Fitting a helical minibinder to a Streptomyces peptidase inhibitor family I36 protein

We start with an 86-residue minibinder that lays two helices against the strands of its target, a peptidase inhibitor family I36 protein from Streptomyces. Nothing here is measured: the structures and all effects on binding are computed predictions.

The target: MLAATGTLAATAGLSGTAAAGEVGVTAACPRGAFCMYTGANQTGTMYARYSNWSGTISGIKSVYNNGNPQPGYDHVNFTWQYNGNTFTKCFHYPFDTPYKTNYVGVTAKKVVWRGEC

The starting binder: QDDDDDDDDDDDELSADEMQEIAEIVEQFLKQWKRKKGSSSRTKAEFVDDAADMIYSIFSDDGFNSRQQAQIRSIIEAIYDKVISQ

Predicted complex (target, then binder):
């Protein structure tokens, strides 16, 4: 099924079909978005969020904050779950680290745009 | 191998940013870990093992060398002592 609900990614996805997005397809994180990917190093199916979001997307193996510099609205609190535990991490935009990371496979729950970590 | 071979453990130590990220995860984990069994009488040693295993699982691409593993366990112990002694 379509895994890219509400996604505004440039590669519409391929469509949420895991087969098309899983091998050899990399969608660049659009400018202004926080992106969650099903593969490491920004590969696989991409879910882009331009505003606050709460939900459930399983199998996330990387994230990337490509937010624009905009005081108050350029960093992201990303909430995720792993093995029954819930975590939140603040991601910078690309002029400072960390603005991206890899996971083994976490469940994304929340994206909240904010100012400085 | 104490000479400067190409696999020098000093170059593979966790950075300050990485250590801070781990500490943040561990603290969040400890609060939830205490809650999962209510007032279960679990030990510090059990927490350190559980938290280390979790960290290794979350960031398991190439794994951690022995120096990095020691850094991780030291961070976990410090967070446990900070949170529990408060």

On the binder's first helix, Ile25, Gln28 and Phe29 gather around target Phe87, and Glu21 meets target Lys89. Binder Gln28 and Gln32 hydrogen-bond to the target backbone at Thr88 and Thr86, respectively, and binder Lys36 to target Asn85. On the second helix, Met54 touches target Phe87 and Ser57 target Tyr82. Binder Ile58 rests against target Trp80, Tyr82 and Tyr103 and pairs backbones with target Val104. Each mutant is built on the best design so far, the incumbent.

1. Together, p.Gln28Tyr, p.Ile58Trp and p.Ser60Tyr likely make a far looser binder than the starting design, which we keep. The mutant cannot be placed reliably on the target. Large rings replace smaller side chains on both helices and the loop after the second, so crowding is plausible, but we cannot single out a cause.

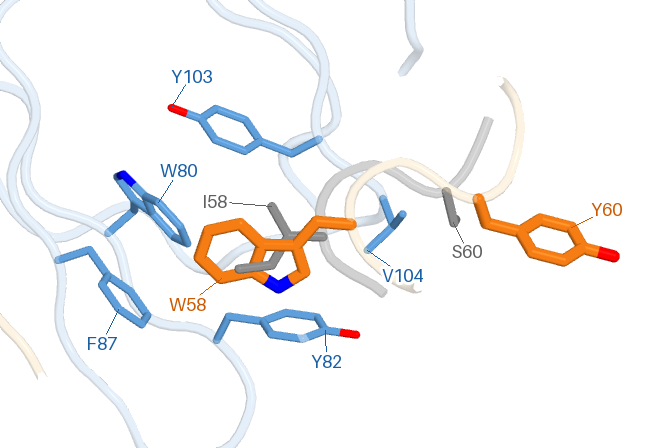
An overlay shows p.Ile58Trp and p.Ser60Tyr near target Trp80, Tyr82 and Val104, with old side chains gray, new ones orange and target residues blue. Dashes in these pictures mark polar contacts in a single prediction; a bond that most other predictions lack is treated as absent in the text.

2. Computed for p.Ile25Leu with p.Phe59Trp: much tighter binding. Binder Leu25 keeps target Phe87 and also reaches Trp80. In the binder's loop, Phe59 only grazes target Thr101 and Asn102, whereas Trp59 lies against target Tyr103. Binder Ser57 gains hydrogen bonds to target Tyr82, and binder Ser60 settles against target Val104. Leucine's different branching and tryptophan's broader ring may both fit this aromatic surface better. This becomes the incumbent.

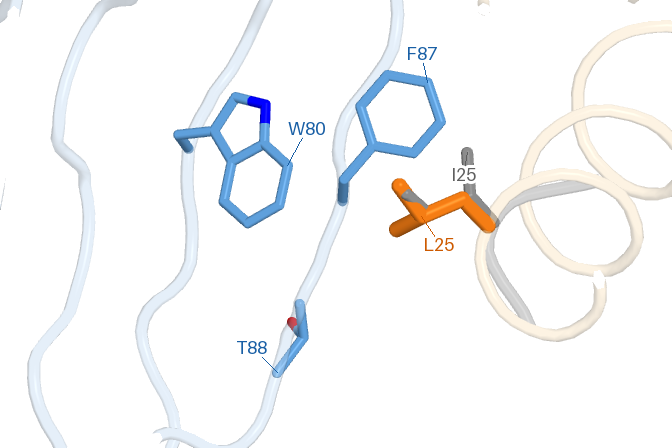
An overlay shows p.Ile25Leu beside target Trp80, Phe87 and Thr88.

3. For binding, p.Glu18Asp with p.Gln28Ile is predicted to be strongly detrimental, and we discard both. No dependable pose emerges. Binder Glu18 has no lasting contact, so suspicion falls on position 28, where an isoleucine side chain cannot hydrogen-bond to the backbone of target Thr88.

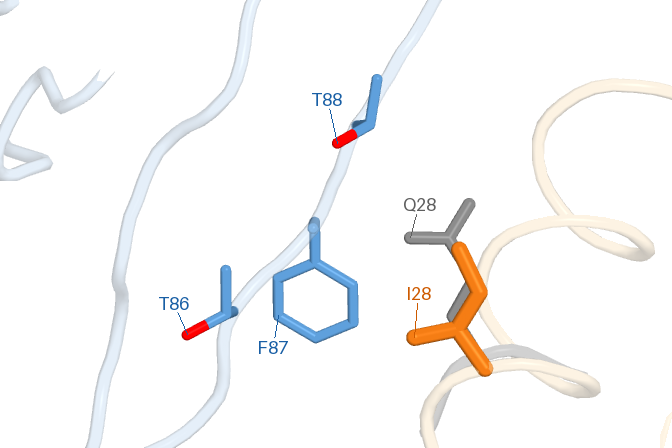
Here p.Gln28Ile is overlaid beside target Thr86, Phe87 and Thr88.

4. Benchmarked against the incumbent, the mutant with p.Gln32Leu and p.Ser60Phe ranks far lower for predicted binding. Its placement is uncertain. Leucine lacks the amide that binder Gln32 offers the backbone of target Thr86, and phenylalanine may be too bulky beside target Val104.

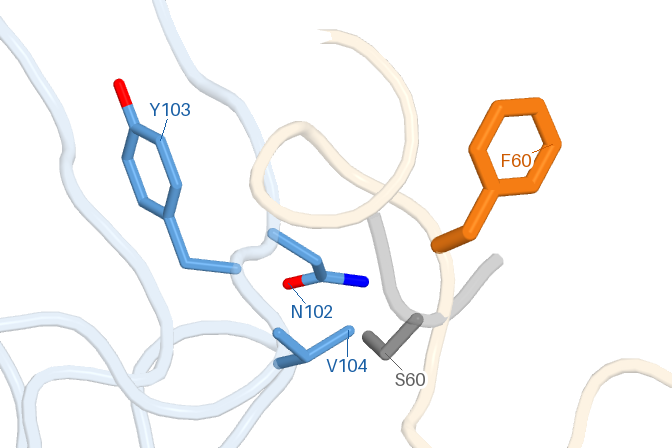
We see p.Ser60Phe with target Asn102, Tyr103 and Val104.

5. Carrying p.Ser57Gly, p.Trp59Phe and p.Ala70Ser, the binder is about unchanged in modelled binding, so the incumbent stays. Binder Gly57 keeps only the backbone hydrogen bond to target Tyr82, binder Phe59 still meets target Tyr103, and position 70, on the third helix, remains out of contact. The salt bridge from binder Glu21 to target Lys89 disappears, and binder Ile58 trades target Trp80 for Tyr103. The contacts do not explain why the losses cost so little.

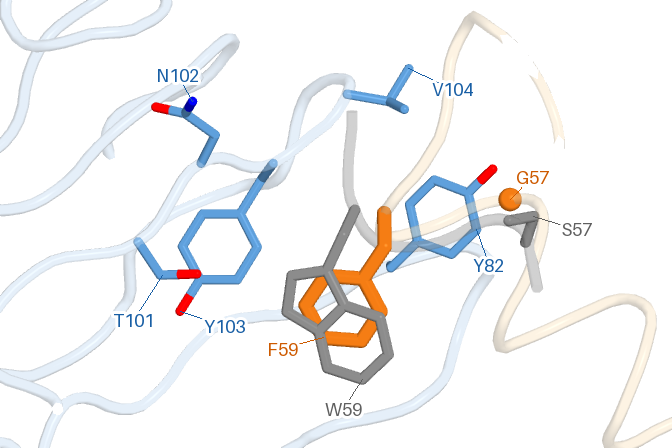
Here are p.Trp59Phe and p.Ser57Gly near target Tyr82 and Tyr103.

6. Combining p.Asp2Asn, p.Asp17Tyr and p.Trp59Phe likely makes a far looser binder than the incumbent. Binder position 2 stays free, while Tyr17 on the first helix gains contact with target Thr97 and Pro98. This time binder Phe59 merely brushes target Tyr103, and binder Ser57 loses some hydrogen bonding to target Tyr82. Since the previous mutant tolerates Phe59, the combination probably matters.

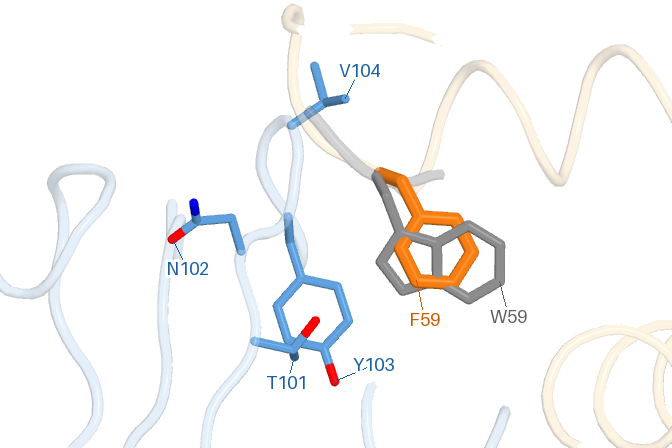
This view shows p.Trp59Phe alongside target Thr101 through Val104.

7. Computed for p.Ile58Leu with p.Ser60Gly: weaker binding. Binder Leu58 keeps target Tyr82 and the Val104 backbone bond, but exchanges Trp80 and Phe87 for Tyr103. Binder Trp59 loses that tyrosine, and Gly60 scarcely reaches target Val104. The altered branching and missing serine side chain may loosen this whole corner.

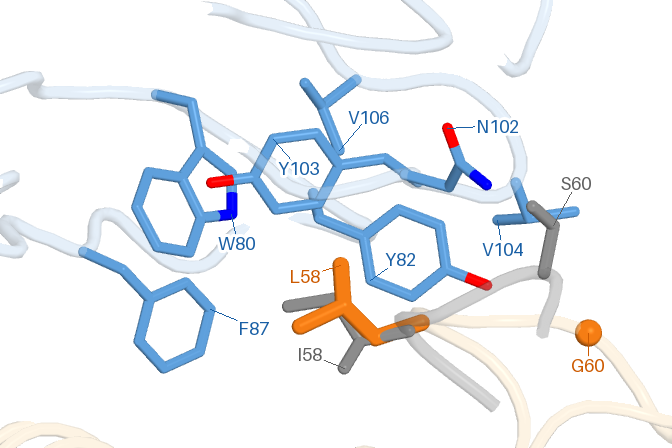
We see p.Ile58Leu and p.Ser60Gly among target Trp80, Tyr82, Phe87, Tyr103 and Val104.

8. For binding, the set p.Lys36Thr, p.Ser57Phe and p.Ile58Phe is expected to be severely detrimental. There is no trustworthy pose to inspect. Threonine may be too short for lysine's hydrogen bonds to target Gly84 and Asn85, and adjacent phenylalanines may crowd target Tyr82.

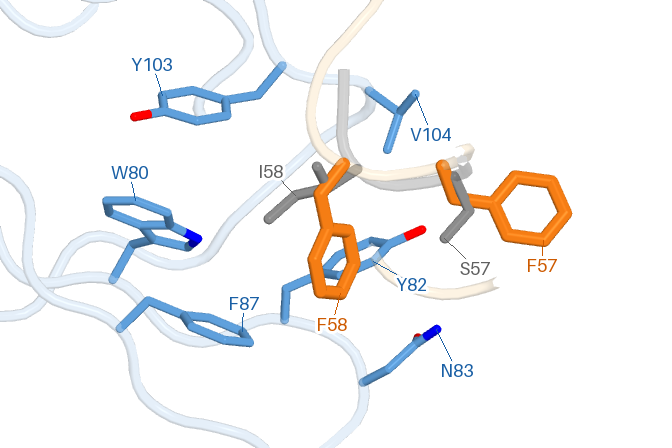
An overlay shows p.Ile58Phe and p.Ser57Phe near target Trp80, Tyr82 and Tyr103.

9. Against the incumbent, the mutant with p.Trp59Leu and p.Ser60Gly ranks far lower for computed binding. These loop positions let go of target Tyr103 and Val104, and binder Ser57 and Lys36 lose hydrogen bonds to target Tyr82 and Asn85, respectively. The smaller side chains seem unable to anchor the loop.

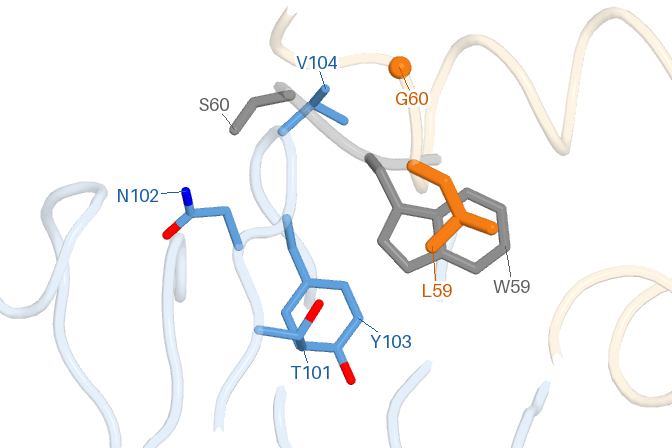
Here are p.Trp59Leu and p.Ser60Gly beside target Thr101 through Val104.

10. Carrying p.Leu25Met, p.Gln28Glu and p.Phe29Met, the binder is greatly impaired in predicted binding. It finds no clear seat. All three original residues touch target Phe87; flexible methionines may cradle that ring less well, and glutamate's charged side chain cannot donate a hydrogen bond to the target backbone.

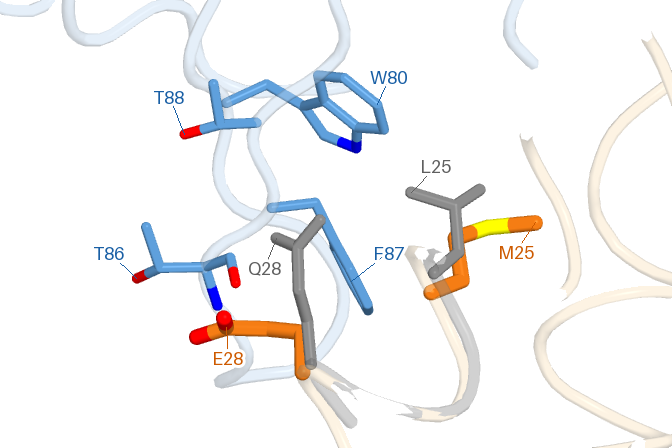
Both p.Leu25Met and p.Gln28Glu are overlaid near target Trp80, Phe87 and Thr88.

11. Pairing p.Leu25Thr with p.Gln28His likely makes a far looser binder than the incumbent. Again the pose is unresolved. Threonine offers less hydrophobic surface to target Trp80 and Phe87, and histidine may miss glutamine's hydrogen bond to target Thr88.

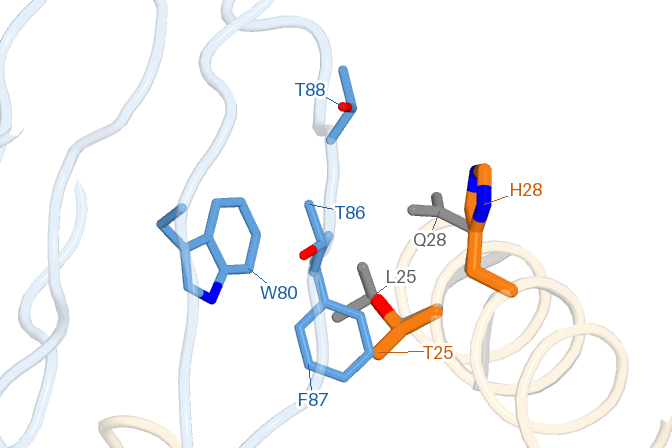
An overlay shows p.Leu25Thr and p.Gln28His with target Trp80, Phe87 and Thr88.

12. Computed for p.Met54Asp with p.Trp59Gln: weaker binding. Binder Asp54 still touches target Phe87 and adds hydrogen bonds to target Asn83 and Asn85. However, binder Gln59 gives up target Tyr103, and binder Ile58 leaves target Tyr82. The new polar contacts apparently do not repay the lost packing.

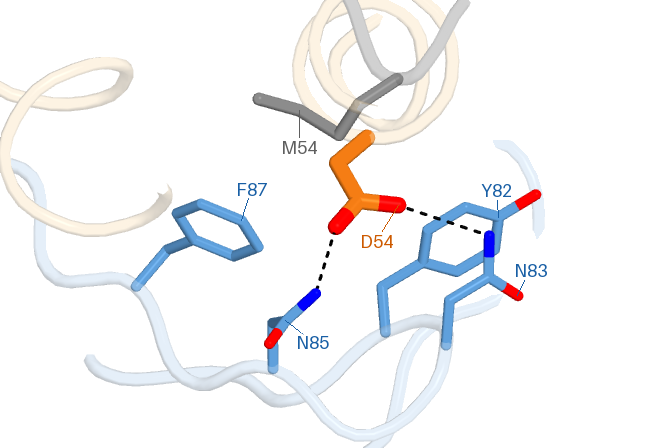
We see p.Met54Asp among target Tyr82, Asn83, Asn85 and Phe87.

13. For binding, the set p.Glu21Pro, p.Lys36Ile and p.Ile58Lys is predicted to be strongly detrimental. Without a reliable pose, we reason from chemistry. Proline cannot keep the salt bridge to target Lys89 and may distort the first helix, isoleucine lacks a polar group for target Asn85, and binder Lys58 would bring charge among the target's aromatic rings.

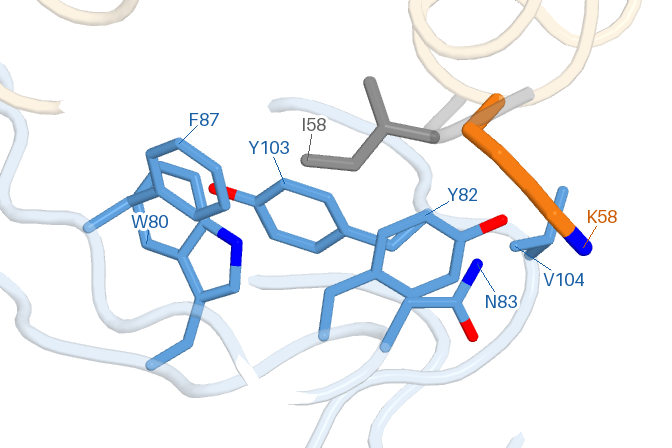
Here p.Ile58Lys is overlaid among target Trp80, Tyr82, Phe87 and Tyr103.

14. Benchmarked against the incumbent, the mutant with p.Phe29Trp and p.Lys36Arg ranks far lower for modelled binding. Its position on the target is undetermined. Both replacements keep their chemical class but grow, which suggests limited room around target Asn85, a contact of both original residues.

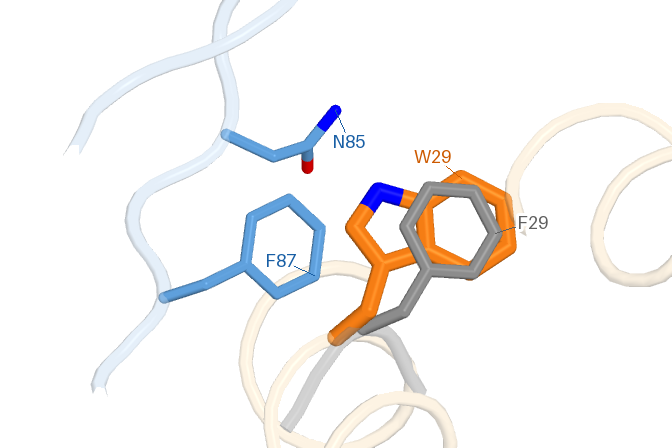
An overlay shows p.Phe29Trp beside target Asn85 and Phe87.

15. Carrying p.Glu21Asp, p.Trp33Glu and p.Ile58Met, the binder is improved in predicted binding and becomes the incumbent. Binder Asp21 keeps the salt bridge to target Lys89. Binder position 33, previously unengaged, now hydrogen-bonds to target Asn85, while binder Lys36 releases target Gly84 and Asn85. Binder Met58 retains isoleucine's contacts and adds target Tyr103, perhaps because an unbranched chain can bend among the rings. No replacement can take the credit alone.

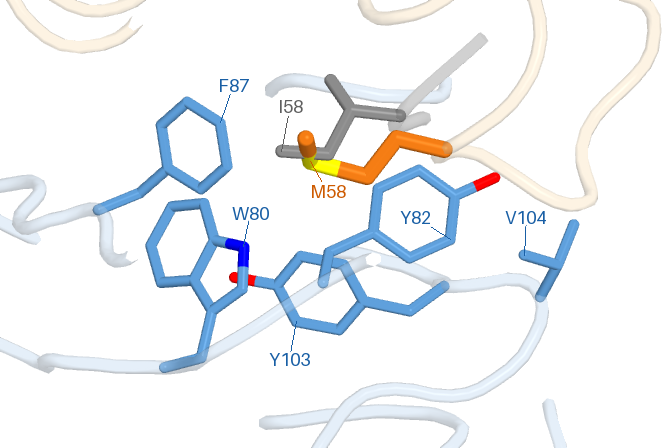
We see p.Ile58Met among target Trp80, Tyr82, Phe87, Tyr103 and Val104.

16. Together, p.Asp11Pro, p.Glu33Arg and p.Met54Leu likely make a looser binder than the new incumbent. Binder position 11 has no steady contact either way. Binder Leu54 keeps target Phe87 and adds Tyr82 and Asn83, but binder Arg33 drops the bond to target Asn85, and binder Met58 loses target Tyr103. Those losses may outweigh the added packing.

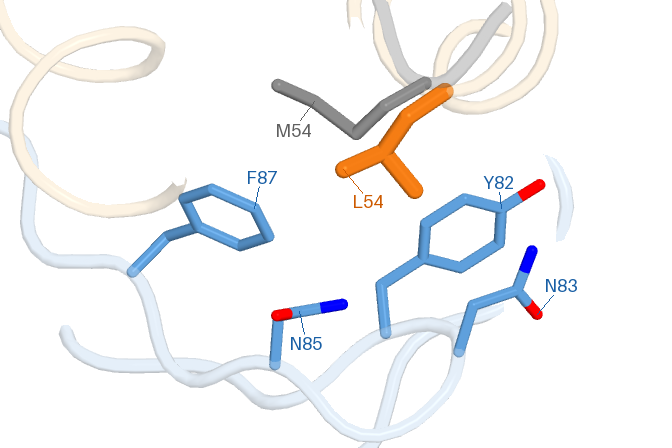
Here is p.Met54Leu with target Tyr82, Asn83, Asn85 and Phe87.

17. Computed for p.Glu13Ala with p.Asp17Tyr: essentially unaltered binding, so neither is kept. Neither binder position engages the target before or after. Tyr17 therefore seems harmless in this setting, although it also appears in mutant 6.

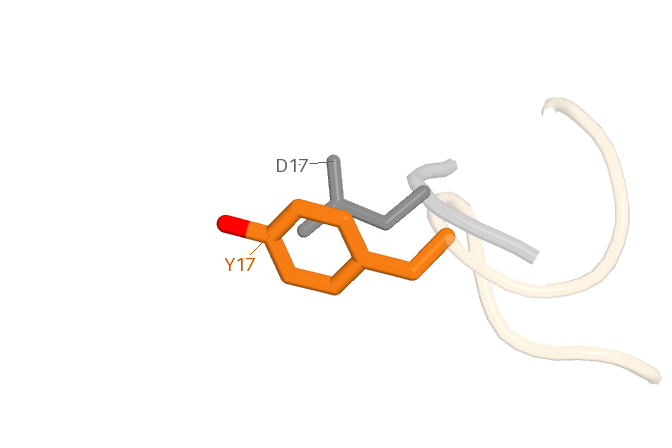
This view shows p.Asp17Tyr, with no target residue near enough to draw.

18. For binding, the set p.Asp17Tyr, p.Asp62Ser and p.Gly63Val is predicted to be roughly neutral, and the incumbent stands. Old and new residues alike, on the first helix and in the loop, lack persistent target contacts, which probably explains the tolerance.

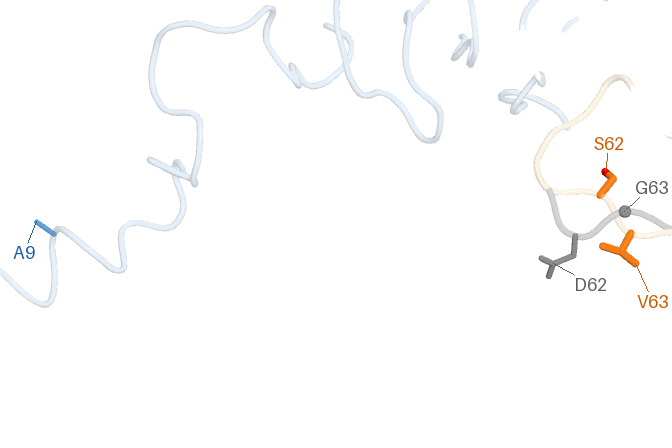
Here are p.Asp62Ser and p.Gly63Val with target Ala9.

The best design overall is mutant 15, carrying p.Glu21Asp, p.Ile25Leu, p.Trp33Glu, p.Ile58Met and p.Phe59Trp. Its predicted binding is far better than the starting design's, and its interface is modelled with confidence.

Its sequence: QDDDDDDDDDDDELSADEMQDIAELVEQFLKQEKRKKGSSSRTKAEFVDDAADMIYSMWSDDGFNSRQQAQIRSIIEAIYDKVISQ

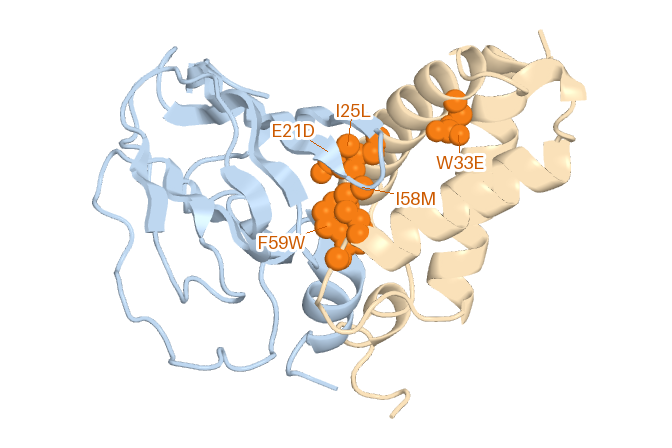
The whole final complex shows the target in pale blue, the binder in pale orange and side chains that differ from the start as orange spheres.

So what does this target want? The predictions favor well-fitted hydrophobic cover for its Trp80, Tyr82, Phe87 and Tyr103. The binder supplies that with leucine at 25, phenylalanine at 29, flexible methionines at 54 and 58, and an aromatic ring at 59, most dependably tryptophan.

Around that core, they favor polar partners: binder Gln28 and Gln32 for the target's strand backbone, an acid at 21 for target Lys89, and glutamate at 33 for target Asn85. Small residues suit binder positions 57 and 60, beside target Tyr82 and Val104, and in the final model binder Ser60 and Asp61 also hydrogen-bond to target Asn102.

Because the replacements come in groups, the cautions are inferences. The predictions favor keeping both glutamines, and avoiding large rings at binder positions 57, 58 and 60, charge at 58, proline within the first helix, and a nonaromatic residue at 59.